Scientist: What surface of the target does the binder cover?

Colleague: A mostly helical face of an anti-anti-sigma factor from a Gallionellaceae bacterium, where small and hydrophobic residues lie among polar and charged ones. The binder is a nanobody. All structures and binding effects here are computational predictions, with no experimental measurement behind them.

Scientist: The target sequence, possibly one domain of the protein, is: MSAAFARMHRQNEMPFNLQETHMSIHTQLQDDKARITVSERFDSSLYQHFKRAYAPLLDKHAVRHIEVDVSQVDYLDSAALGMLVLLNESAKNANKSMSLISIPGPVANVLKIANVDKLFSINLPSGVKLNLRDQ

The starting nanobody is: QVQLVESGGGLVQPGGSLRLSCAASGITSRIIIWGWYRQAPGKQRELVARSISSGYTSYADSVKGRFTISRDNDKSTVYLQMNSLKPEDTAVYYCNIFLFNDDTGEAYNSWGQGTQVTVSS

Numbering runs sequentially along each chain, without an antibody scheme. How does the edit T104E fare?

Colleague: The binder's Thr104, in CDR3, only grazes the target's Ser44 and Tyr47. With glutamate there, predicted affinity falls. No reliable pose emerges, so contacts cannot explain the loss, and the starting design remains the current lead.

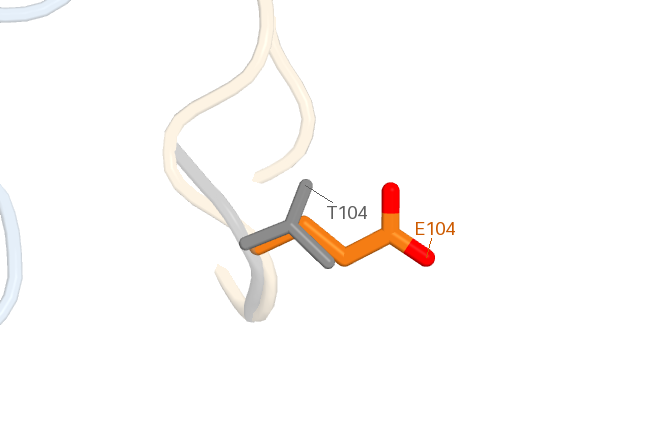
T104E, with no target residue near enough to draw; close-ups show old side chains in gray, new ones in orange and target residues in blue. These views use one predicted model apiece and draw its polar contacts as dashes; the text goes by what most predictions agree on, which may be fewer bonds.

Scientist: What about F100Y+G105L?

Colleague: Both are in CDR3. Phe100 rests against the target's Tyr47, Gly82, Met83 and Leu86, while Gly105 brushes Ser44, Tyr47, Ala79 and Met83. Predicted binding is much weaker, and the pair is dropped. The pose is uncertain. A hydroxyl may suit that largely nonpolar patch poorly, or leucine may not fit where glycine does.

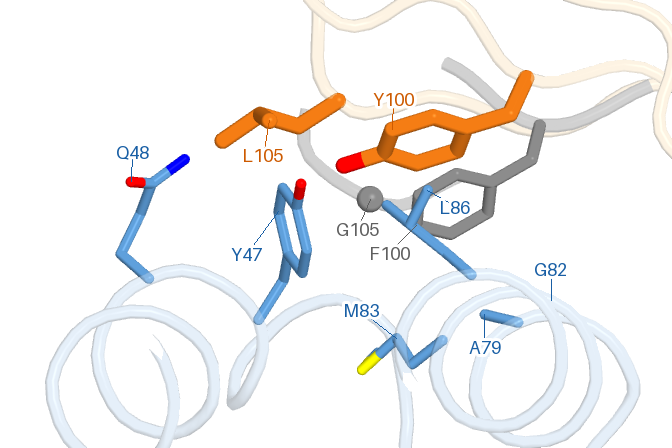
F100Y+G105L overlaid on the earlier pose, with target Tyr47, Gln48, Ala79, Gly82, Met83 and Leu86.

Scientist: And S54Y+D102E?

Colleague: Ser54 in CDR2 makes a backbone hydrogen bond to the target's Glu89, and Asp102 in CDR3 makes one to Tyr47. This design outperforms the start in silico and becomes the current lead. Tyr54 lies against Glu89 and Lys92 and hydrogen-bonds to the Glu89 backbone. Glu102 keeps the Tyr47 bond and reaches Leu86. The binder's Arg50, Ile52 and Ser58 also pick up the target's Asn115. Both larger side chains probably cover more surface, though their contributions cannot be separated.

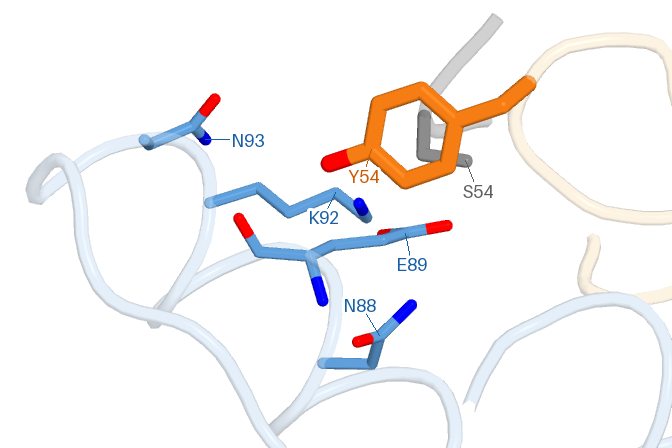
S54Y beside target Asn88, Glu89, Lys92 and Asn93.

Scientist: What does F98L do?

Colleague: In the current lead, Phe98 of CDR3 sits against the target's Ser78. The modelled interaction gets stronger, so the edit is carried forward. Leu98 still touches Ser78, and the binder's Phe100 gains contact with Ala79. A smaller hydrophobic side chain may let the loop settle more closely onto the helix.

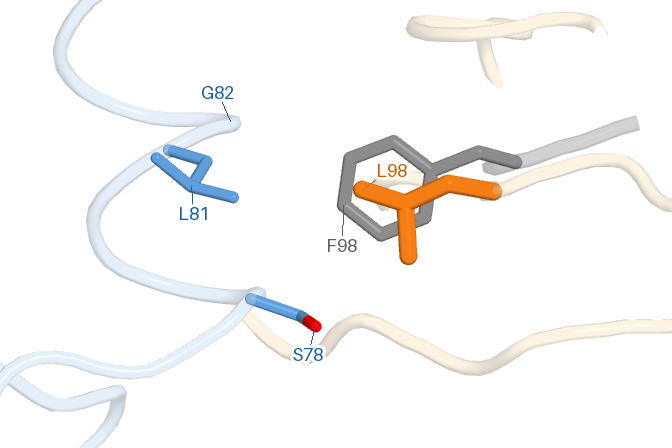
F98L near target Ser78, Leu81 and Gly82.

Scientist: How about Y59F?

Colleague: Tyr59, in CDR2, has no lasting contact with the target. Predicted affinity is essentially unchanged, and the current lead stays. Phenylalanine makes no steady contact either, so the hydroxyl seems to matter little.

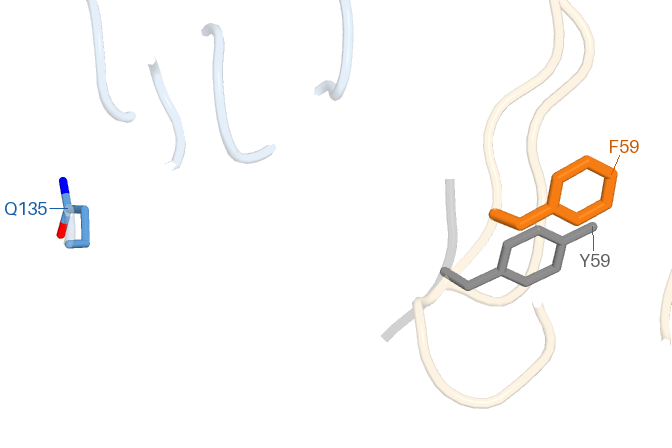
Y59F with target Gln135.

Scientist: What happens with Y54V+E102P?

Colleague: Tyr54 leans on the target's Glu89 and Lys92, while Glu102 has its backbone bond to Tyr47 and touches Leu86. The calculation disfavors the pair, and neither is kept. Val54 reaches only Glu89. Pro102 preserves the backbone bond but loses Leu86, and Phe100 loses Ala79. The shorter side chains apparently leave useful surface uncovered.

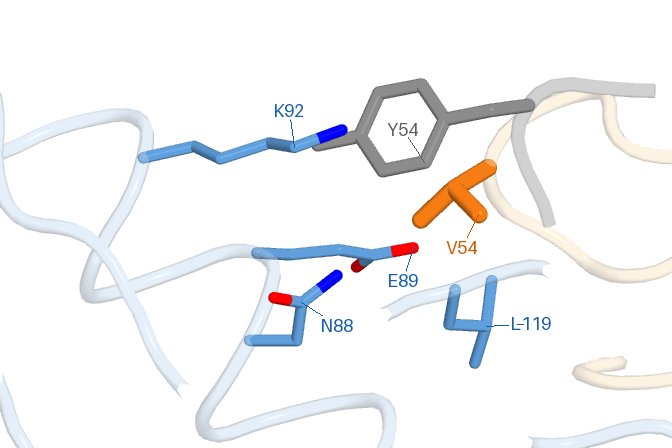
Y54V with target Asn88, Glu89, Lys92 and Leu119.

Scientist: And I33W+F100H?

Colleague: Ile33 in CDR1 only skims the target's Ala114, whereas Phe100 presses on Tyr47, Ala79, Gly82 and Met83. Predicted affinity falls sharply, leaving the current lead in place. There is no trustworthy pose. Histidine may be too polar for that patch, or tryptophan too bulky at position 33.

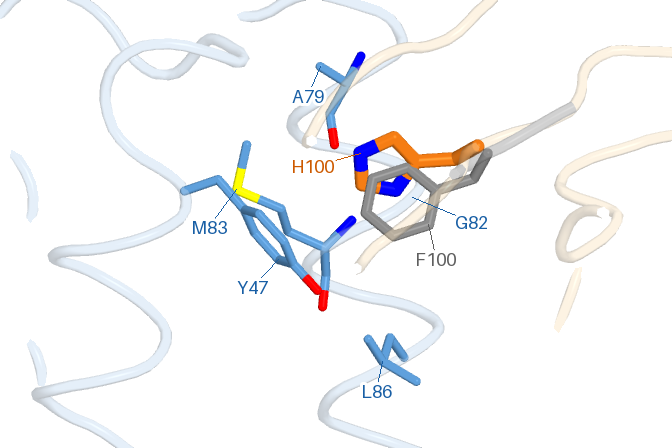
F100H overlaid on the earlier pose, with target Tyr47, Ala79, Gly82, Met83 and Leu86.

Scientist: What comes of R50L+Y108L?

Colleague: Arg50 in CDR2 hydrogen-bonds to the backbone of the target's Ile113 and lies against Ala114 and Asn115. Tyr108 in CDR3 makes no steady contact. Predicted binding is much stronger, and this becomes the current lead. Leu50 meets the target's Leu119, while Leu108 stays unengaged. The binder's framework Leu47 now touches Asn115, which Ile52 gives up, and Tyr54 gains packing and a hydrogen bond with Asn88. Pairing two leucines plausibly costs less than shielding a charged arginine from water, although Y108L could contribute indirectly.

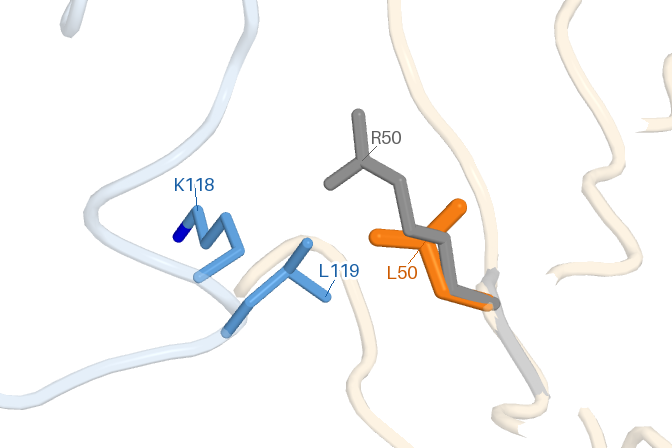
R50L with target Lys118 and Leu119, the old binder overlaid on the new pose.

Scientist: Where does L50Y+S53K lead?

Colleague: Leu50 has that Leu119 contact, and Ser53 in CDR2 lightly touches the target's Val85 and Glu89. The design underperforms badly in silico and is set aside. Lys53 forms a salt bridge with Glu89, but the pose shifts, Tyr50 merely grazes Pro125, and Tyr54 loses Asn88. The new charge pair apparently cannot make up for the lost contacts.

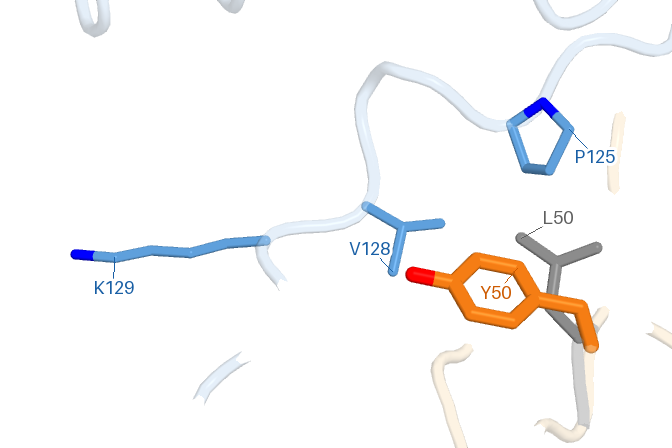
L50Y with target Pro125, Val128 and Lys129, the old binder overlaid on the new pose.

Scientist: What about Y54S+L98W?

Colleague: Tyr54 now spans the target's Val85, Asn88, Glu89 and Lys92, and Leu98 touches Leu81. The modelled interaction gets far weaker, so both residues stay as they are. Ser54 still hydrogen-bonds to Asn88 and has a backbone bond to Lys92, but it no longer covers Val85. Trp98 contacts Ser78 and Leu81, the binder shifts, and its Ala107 loses Ala79. Tryptophan may push the loop away, or serine may supply too little surface.

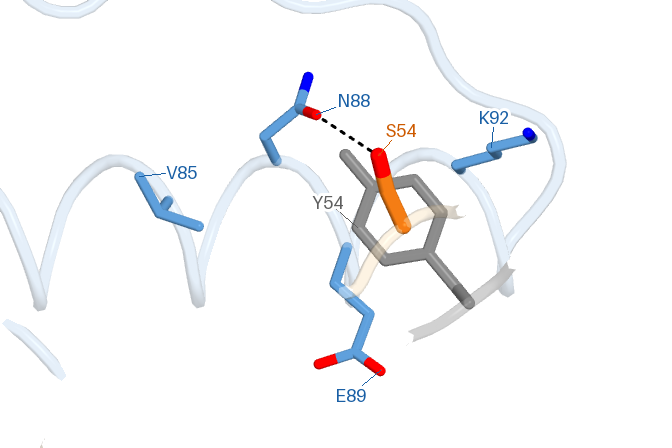
Y54S beside target Val85, Asn88, Glu89 and Lys92.

Scientist: And L50D alone?

Colleague: This replaces the leucine resting on the target's Leu119. It is strongly disfavored by the calculation and is not kept. Asp50 hydrogen-bonds to Asn115, Ser53 bonds to Glu89, and Tyr54 trades Asn88 for Asn93. As a single edit, it suggests that hydrophobic packing at position 50 is worth more than these new polar contacts.

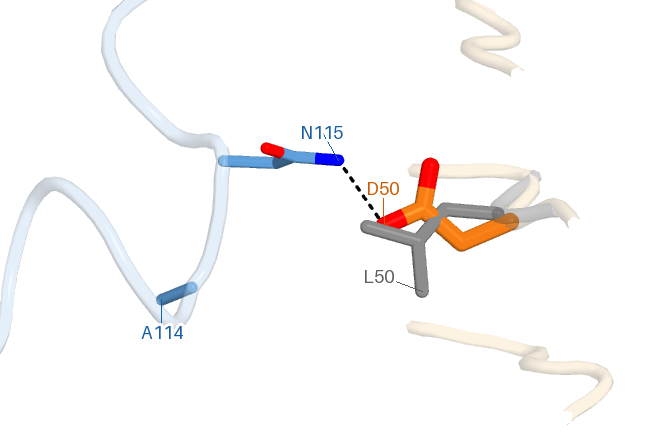
L50D with target Ala114 and Asn115, the old binder overlaid on the new pose.

Scientist: How does I32R+F100W fare?

Colleague: Ile32 in CDR1 sits on the target's Gly82 and Val85, and Phe100 on Tyr47, Gly82 and Met83. Predicted affinity drops steeply, and the current lead holds. No dependable pose is found. Arginine would bring charge to a nonpolar spot and tryptophan might crowd it, so either could be responsible.

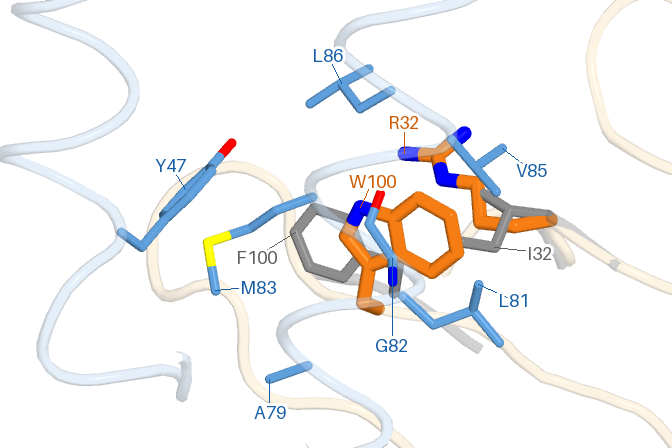
I32R+F100W overlaid on the earlier pose, with target Tyr47, Ala79, Leu81, Gly82, Met83, Val85 and Leu86.

Scientist: What of I32T+L50I?

Colleague: Again, Ile32 covers the target's Gly82 and Val85, and Leu50 meets Leu119. Predicted binding is far weaker, so the pair is discarded. Neither new residue holds a steady contact. The pose moves, the binder's Ile31 picks up Leu86, and Tyr54 stops packing against Asn88. Threonine is smaller and more polar, while isoleucine branches closer to the backbone than leucine, so shape may matter alongside hydrophobicity.

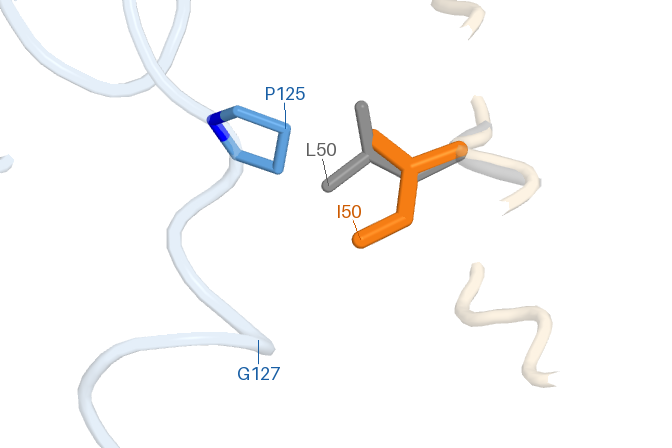
L50I with target Pro125 and Gly127, the old binder overlaid on the new pose.

Scientist: And S58R+N101L?

Colleague: Ser58 in CDR2 hydrogen-bonds to the backbone of the target's Lys118, and Asn101 in CDR3 just brushes Tyr47. This design underperforms the current lead by a wide margin in silico and is dropped. Its pose is unresolved. Arginine may be too long to make serine's bond, or be repelled by the lysine, but N101L could also contribute.

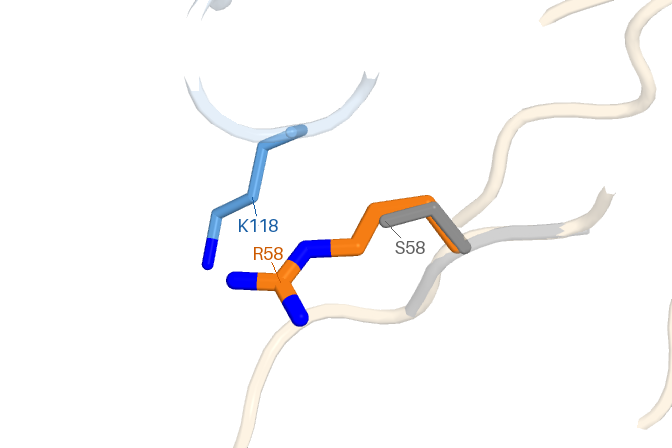
S58R overlaid on the earlier pose, with target Lys118.

Scientist: What does F100L do?

Colleague: It removes the ring that lies against the target's Tyr47, Gly82 and Met83. The modelled interaction gets much weaker, and Phe100 stays. No convincing pose remains, but this single edit suggests hydrophobicity alone is insufficient. A flat ring may fit over the space that glycine leaves on the helix in a way leucine cannot.

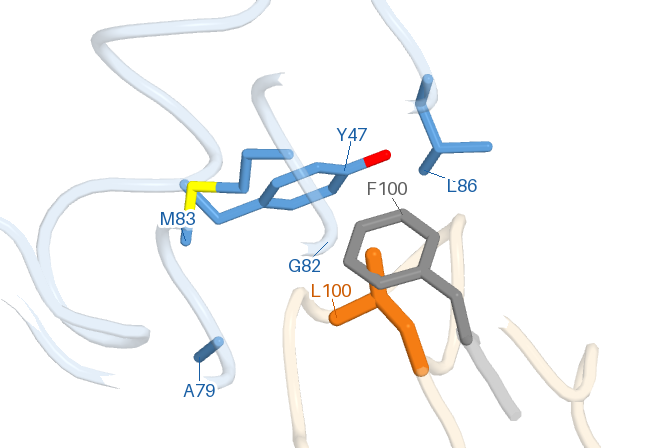
F100L with target Tyr47, Ala79, Gly82, Met83 and Leu86.

Scientist: Which design is best overall?

Colleague: The one carrying R50L+S54Y+F98L+D102E+Y108L. Its predicted binding is much stronger than the starting design's, and its interface is modelled with confidence. Its sequence is: QVQLVESGGGLVQPGGSLRLSCAASGITSRIIIWGWYRQAPGKQRELVALSISYGYTSYADSVKGRFTISRDNDKSTVYLQMNSLKPEDTAVYYCNILLFNEDTGEALNSWGQGTQVTVSS

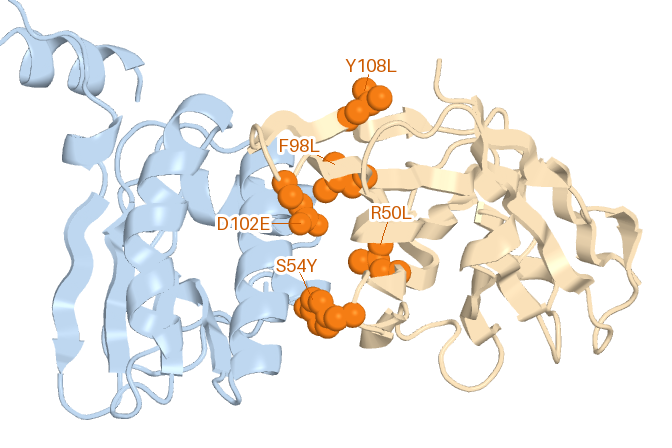
The final complex, with the target pale blue, the binder pale orange and side chains that differ from the start as orange spheres.

Scientist: So what does this target want from a binder?

Colleague: The predictions favor well-fitted hydrophobic side chains in two areas. Over the helical patch around the target's Leu81, Gly82, Met83 and Val85, that means phenylalanine at binder position 100, leucine at 98 and isoleucine at 32 and 33. Against the target's Leu119, it means Leu50, accompanied by Ile52. Single edits support the choices at 50, 98 and 100 most directly.

Around those areas, they favor a broad tyrosine at 54, reaching from the target's Val85 to Lys92 and bonding to Asn88, and glutamate at 102, touching Leu86, though neither is changed alone. The binder's Tyr56 and Ser58 bond to the Lys118 backbone, Arg30 pairs with Glu89, and CDR3 makes backbone bonds to Tyr47 and Gln48.

The calculations argue against replacing Phe100, putting charge at 50 or placing glutamate at 104. Less directly, they disfavor polar residues at 32, small ones at 54 and bulky rings at 98. An extra hydrogen bond or salt bridge is not expected to repay the loss of close hydrophobic packing on this surface.